How does a binder cover a strip of exposed leucines while also accommodating the charged and polar side chains around it? That is the problem posed by this site on a PTS sugar transporter subunit IIA from unclassified Elusimicrobiota.

Target sequence: MGMKISDYLKEDIICLDLKSTSKKDVIEELGSIIKNSKEVTDYEMFISDVMEREKLSTTGVGDGVALPHARTNAVSKFVVAFGRSKKEVNFNSIDKKKVNLIFLMGTPKNETLDLYLVLLAHLTRLLRKEDFRQLLLKAERPSEVIKAFKDIEV

Starting minibinder, 86 residues: DEEEEKFEILLSILIKAGKYIEQHGSDFDDQIYEFAVEAARALEELTLDDFQELESVLDEAMEKGMSPEEMLEALRKKLEELKKSQ

All structures and binding effects here are predicted by computer, not measured.

At the start, F7, L10, L11 and L14 on binder helix 1 cover a patch formed by target L113, Y116, L117, L120 and A121, with helix 2 alongside. Mutations are always in the binder, and each variant is compared with the parent sequence, the best design so far.

## Position 4

What does E4D, a shorter acid on helix 1, do? Predicted binding is essentially unchanged. Either acid forms a salt bridge with target R71, so this pairing seems to tolerate both lengths. E4 stays.

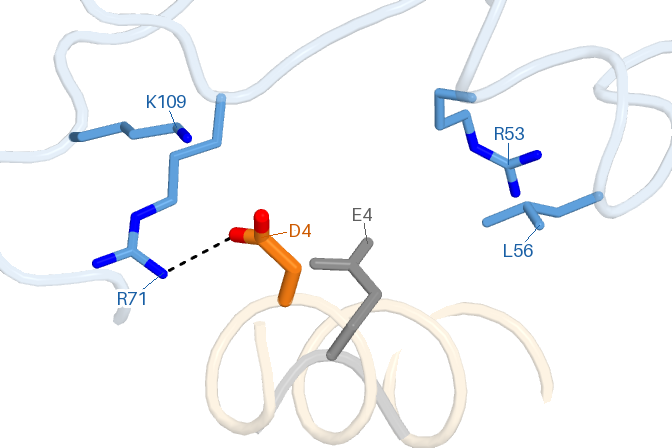
E4D near target R53, L56, R71 and K109, with the old side chain gray, the new one orange and target residues blue. Only one of the repeated predictions is pictured each time, with dashes for its possible hydrogen bonds; some don't hold up in repeat predictions, and the text doesn't count them.

## Positions 5, 22 and 47

How does E5R+E22S+T47S fare? It ranks about level and is not kept. Positions 5 (helix 1) and 47 (a loop) make no lasting target contact. The salt bridges from binder E22 to target R128 and from binder E4 to target R71 disappear, perhaps offset by a new one from binder D30 to target R125.

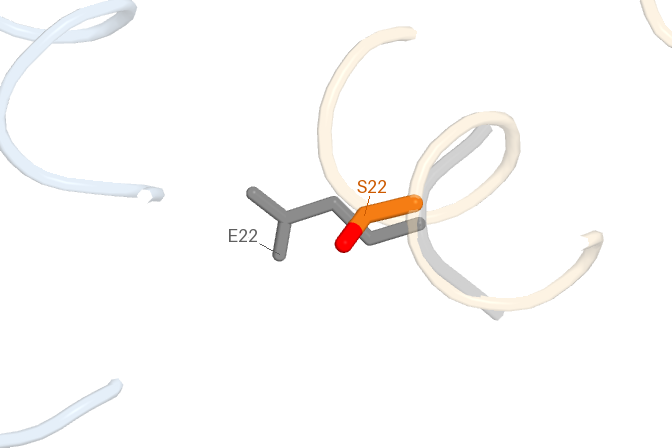
E22S, with the old binder overlaid on the new pose and no target residue close enough to draw.

## Position 29

What happens when D29A removes a charge from helix 2? The variant ranks lower and is set aside. D29 has no consistent target partner, and the variant cannot be placed reliably, so contacts do not explain the drop.

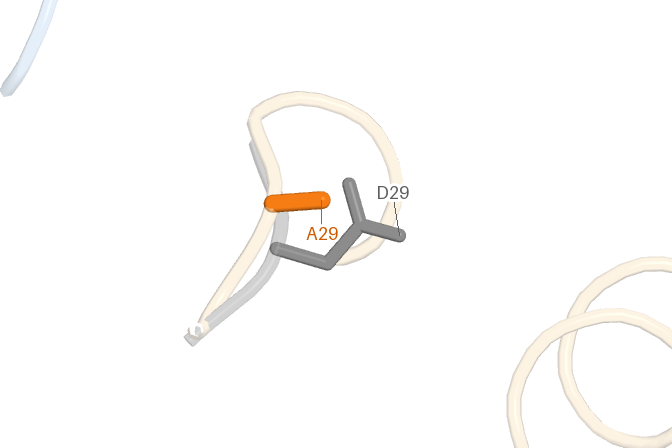
D29A overlaid on the earlier pose, with no target residue within drawing range.

## Positions 15, 19 and 29

And I15N+K19V+D29A? It is predicted to improve binding greatly and becomes the parent sequence. On helix 1, I15 and K19 only graze target T124 and R128, whereas N15 rests against target V61, and V19 against target I94 and D95. Binder D30 gains a salt bridge to target R125, while binder R41 loses one to target D114.

Reaching the target's loops plausibly helps, though no single mutation can be credited. D29A, unfavorable alone, is carried forward in this company.

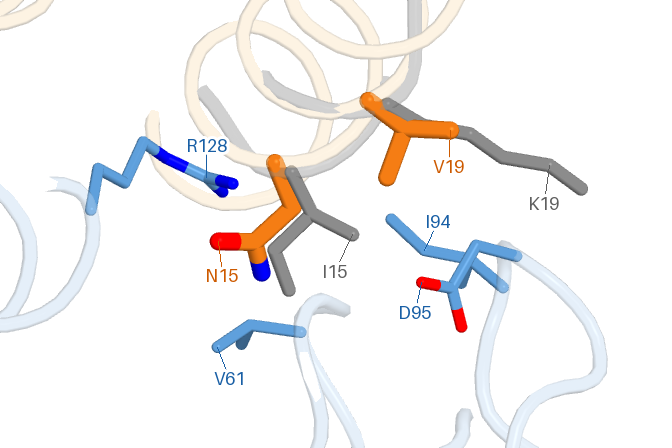
K19V and I15N near target V61, I94, D95 and R128, with the old binder overlaid on the new pose.

## Position 22

What follows from the charge reversal E22K? It is predicted to impair binding severely, so E22 stays. Binder E22 lies near the like-charged target D63. Lysine forms a salt bridge with that acid but also approaches target R133, and this repulsion may outweigh the gain.

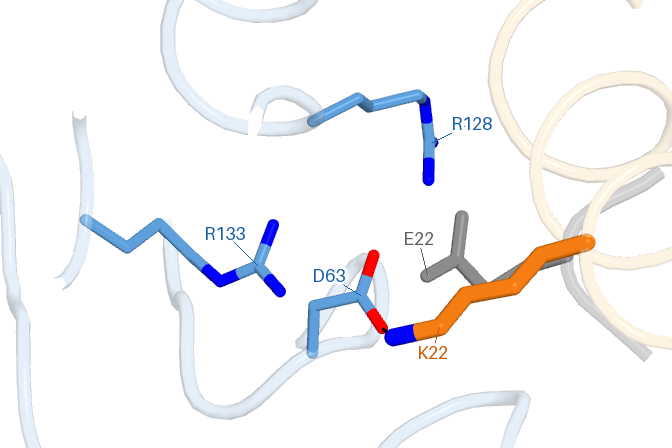
E22K beside target D63, R128 and R133.

## Position 19

How does V19Y compare? It ranks far lower, and V19 is retained. Valine sits against target I94 and D95, while the tyrosine variant has no dependable pose. The ring may be too large for a spot that suits a compact side chain.

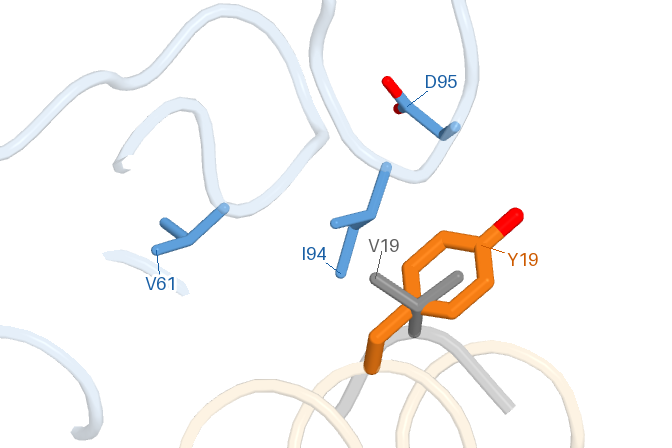
V19Y beside target V61, I94 and D95.

## Position 36

What does A36I do on helix 2? It is predicted to improve binding and joins the parent sequence. Alanine scarcely reaches target L117 and A121, but isoleucine presses against both, probably filling a hydrophobic gap. Binder L14 also gains contact with target T124.

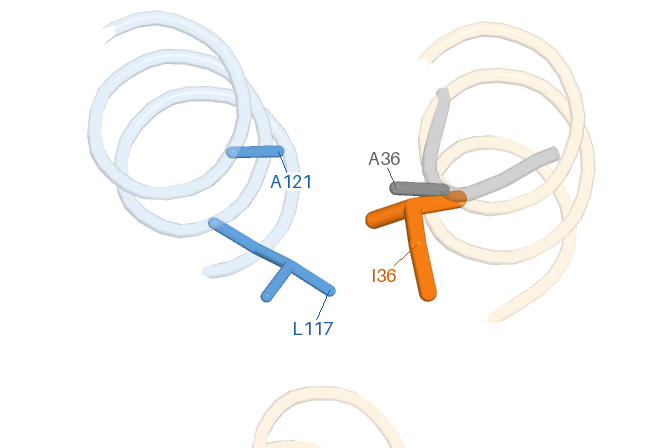
A36I facing target L117 and A121.

## Position 3

What about E3L, near the start of helix 1? This variant ranks lower and is dropped. Leucine lies against target L113, which glutamate only brushes, so the added contact does not account for the result. Losing an acid that suits a helix's amino end is one possible cost.

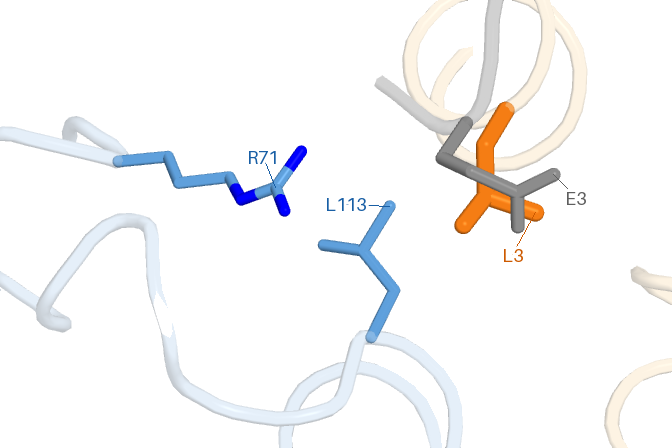
E3L near target R71 and L113.

## Positions 10, 19 and 40

Where does L10I+V19Q+A40N rank? Lower, so it is not kept. In the parent sequence, L10 meets target L117, V19 meets target I94 and D95, and A40 on helix 2 meets target D114 and L117. The variant sits differently: I10 has no stable partner, Q19 skims target D114, and N40 hydrogen-bonds to target T124 and the A121 backbone. These bonds apparently do not repay the lost packing.

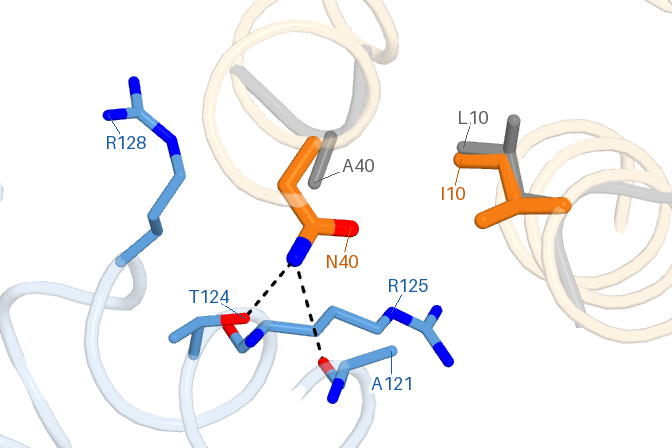
A40N and L10I with target A121, T124, R125 and R128, the old binder overlaid on the new pose.

## Position 43

What comes of L43V on helix 2? It is predicted to impair binding sharply, and L43 stays. Leucine contacts target L113 and D114, whereas the variant finds no convincing pose. Valine's shorter reach and weaker preference for helices could both contribute.

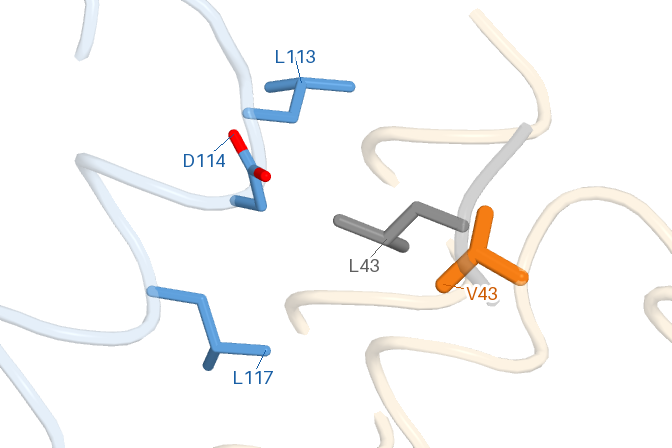
L43V near target L113, D114 and L117.

## Positions 7, 8 and 10

How does F7L+E8R+L10M fare? It ranks far lower and is discarded. Binder F7 nestles among target L113, Y116, L117 and L120, binder E8 pairs with target R53, and binder L10 touches target L117. The variant's placement is uncertain, but losing the ring and setting arginine opposite arginine are plausible costs.

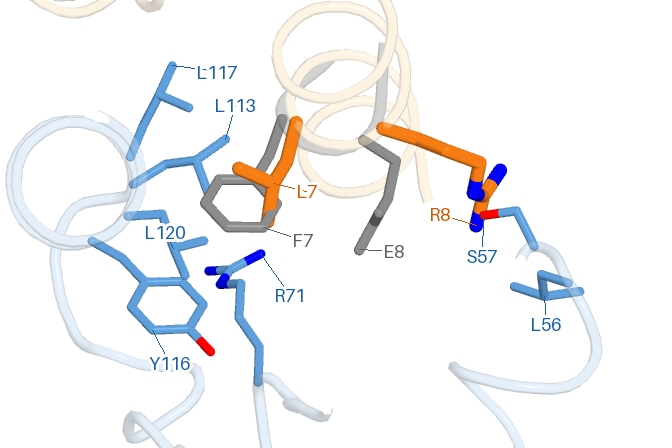
F7L and E8R with target L56, S57, R71, L113, Y116, L117 and L120.

## Positions 7, 16 and 33

What is the effect of F7Y+K16E+Y33R? It is predicted to impair binding greatly, leaving the parent sequence in place. Beforehand, binder F7 occupies the leucine patch, binder K16 grazes target I94, and binder Y33 lies across target A121, H122 and R125. No reliable pose emerges afterward. A hydroxyl among leucines or a positive charge near target R125 could be responsible, as could K16E.

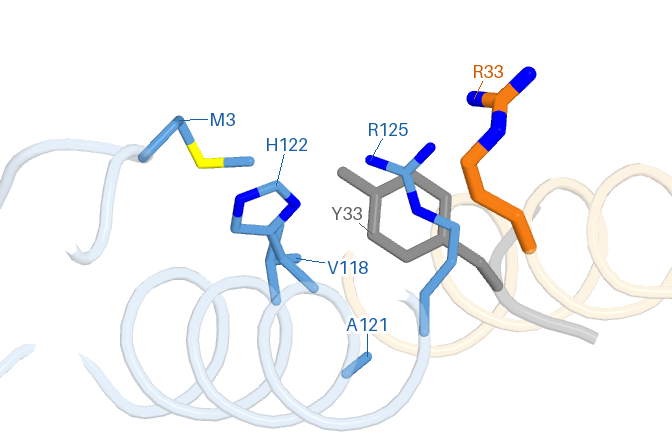
Y33R overlaid on the earlier pose, with target M3, V118, A121, H122 and R125.

## Position 16

What does K16R, which keeps the charge on helix 1, do? The variant ranks far higher and becomes the parent sequence. Both side chains make only glancing contact with target I94, so the contacts leave this large gain unexplained.

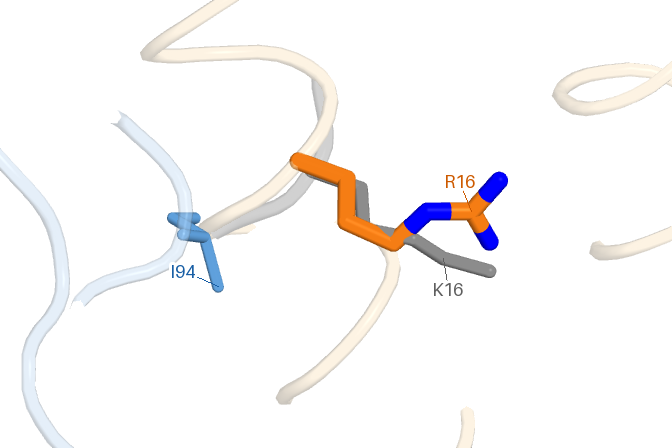
K16R near target I94.

## Position 10

How does L10Q compare? It ranks much lower and is not carried forward. Glutamine lies against target L117 just as leucine does. The likely penalty is chemical: an amide pressed onto hydrocarbon gives up water without receiving hydrogen bonds in return.

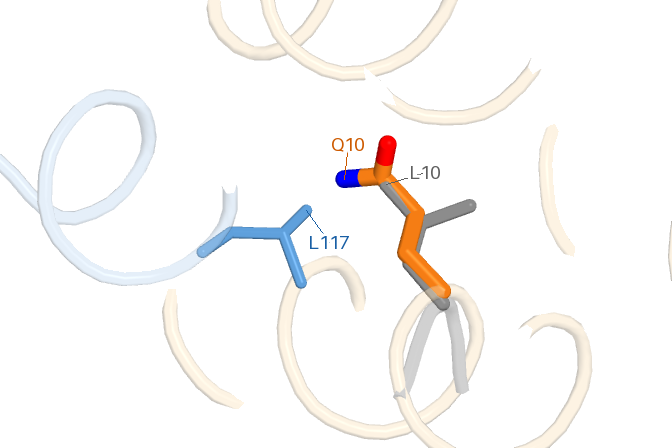
L10Q beside target L117.

## Position 62

What happens with M62I on helix 3? Predicted binding holds about steady, and M62 stays. Neither side chain engages the target. Contacts appear elsewhere, from binder E22 to target D63 and from binder A29 and D30 to target R125, without evident benefit.

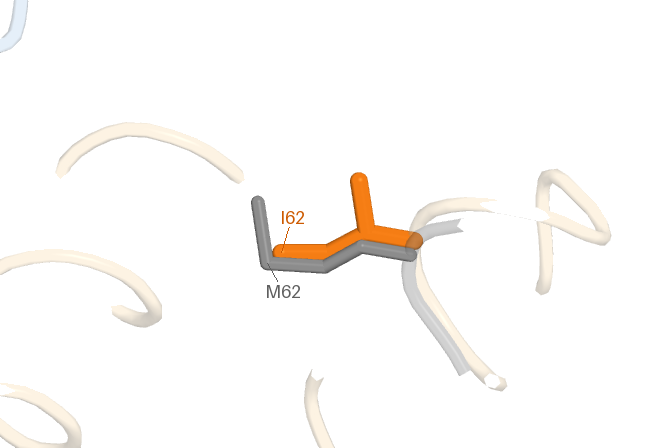
M62I, with no target residue near enough to show.

## Positions 8, 14 and 40

What about E8A+L14E+A40M? It is predicted to impair binding heavily and is dropped. With no trustworthy pose, the old contacts are the only guide. Alanine cannot keep the salt bridge to target R53, glutamate may bury a charge against target A121 and T124, and methionine may crowd target D114 and L117.

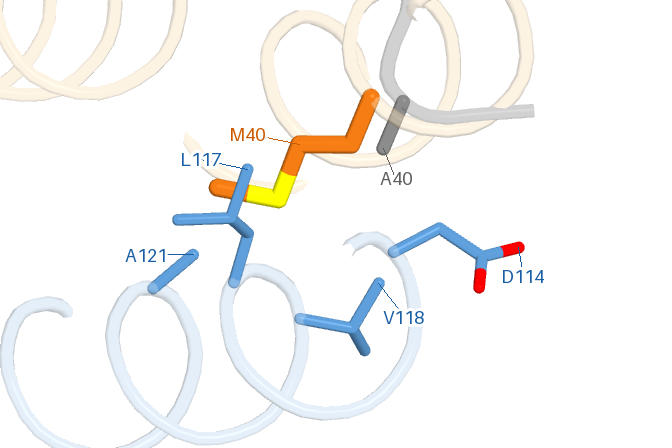
A40M with target D114, L117, V118 and A121.

## Positions 10, 33 and 40

Where does L10F+Y33W+A40I, with three larger side chains, rank? Far lower, so the parent sequence stands. The pose changes: binder residue 33 leaves target V118, A121, H122 and R125 for a surface including target R53, V61 and H69. Binder residues 10 and 40 leave target L117, the first brushing target A121 and the second meeting target T124, R125 and R128. The combined bulk may not fit the earlier arrangement.

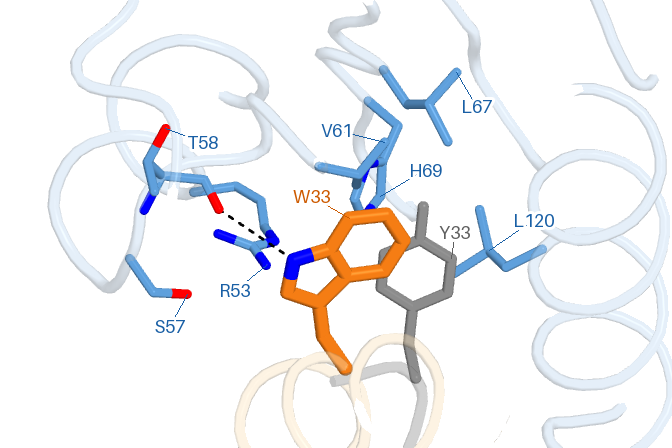
Y33W with target R53, S57, T58, V61, L67, H69 and L120, the old binder overlaid on the new pose.

## Positions 10, 14 and 22

What does L10G+L14N+E22S do? It is predicted to improve binding and is kept. Binder G10 gives up most of the contact with target L117. Binder N14 stays against target A121 and now hydrogen-bonds to target T124. Binder S22 loses the salt bridge to target R128 but replaces a like-charge encounter with target D63 by a hydrogen bond. Binder A29 also settles against target R125, and binder D30 pairs with target K129.

Better polar matching may outweigh the lost packing, and glycine, unlike glutamine, puts no side-chain amide against target L117. The individual contributions remain unknown.

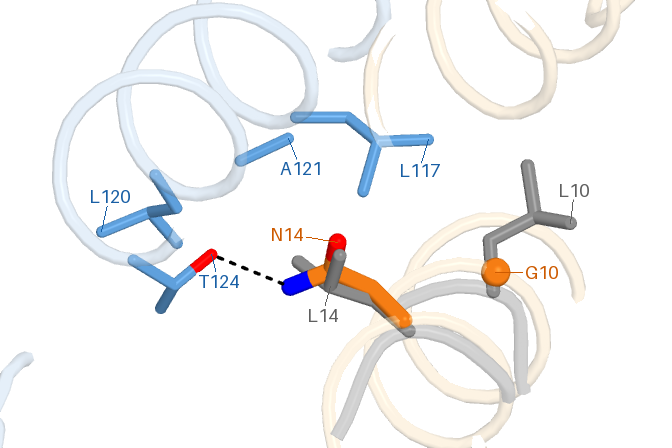
L14N and L10G with target L117, L120, A121 and T124.

## What this target wants

The best design overall carries L10G+L14N+I15N+K16R+K19V+E22S+D29A+A36I. It ranks far higher than the start, with a confidently predicted interface.

Final sequence: DEEEEKFEIGLSINNRAGVYISQHGSDFADQIYEFIVEAARALEELTLDDFQELESVLDEAMEKGMSPEEMLEALRKKLEELKKSQ

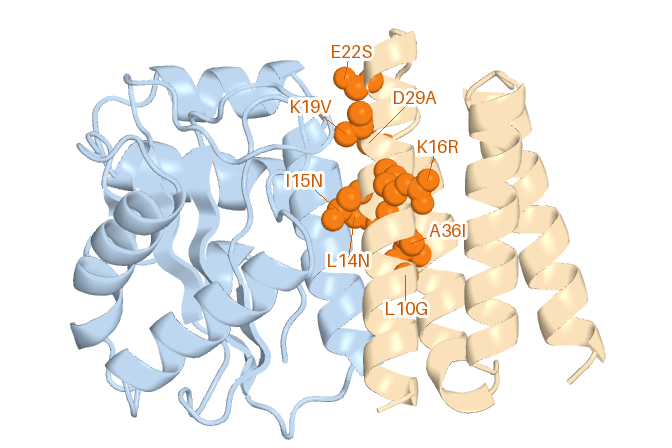
The final complex, with the target pale blue, the binder pale orange and side chains that differ from the start as orange spheres.

The predictions favor a hydrophobic center along the target helix from L113 to R125: aromatic F7 and Y33 on the binder, aliphatic L11, I36, V37 and L43, and a small A40. Single mutations support isoleucine at 36 and leucine at 43, as well as compact valine at 19 and, for unclear reasons, arginine at 16.

Around that center, they favor matched polar groups. Binder acids E4, E8 and D30 pair with target R71, R53 and R125/K129, respectively. Neutral binder N14 and S22 hydrogen-bond to target T124 and D63, while binder N15 rests on target V61.

The predictions disfavor glutamine at binder position 10, tyrosine at 19, lysine at 22, valine at 43, leucine at 3 and D29A alone. Enlarging position 40 or replacing F7, E8 or Y33 also looks risky, though that evidence comes only from combined mutations.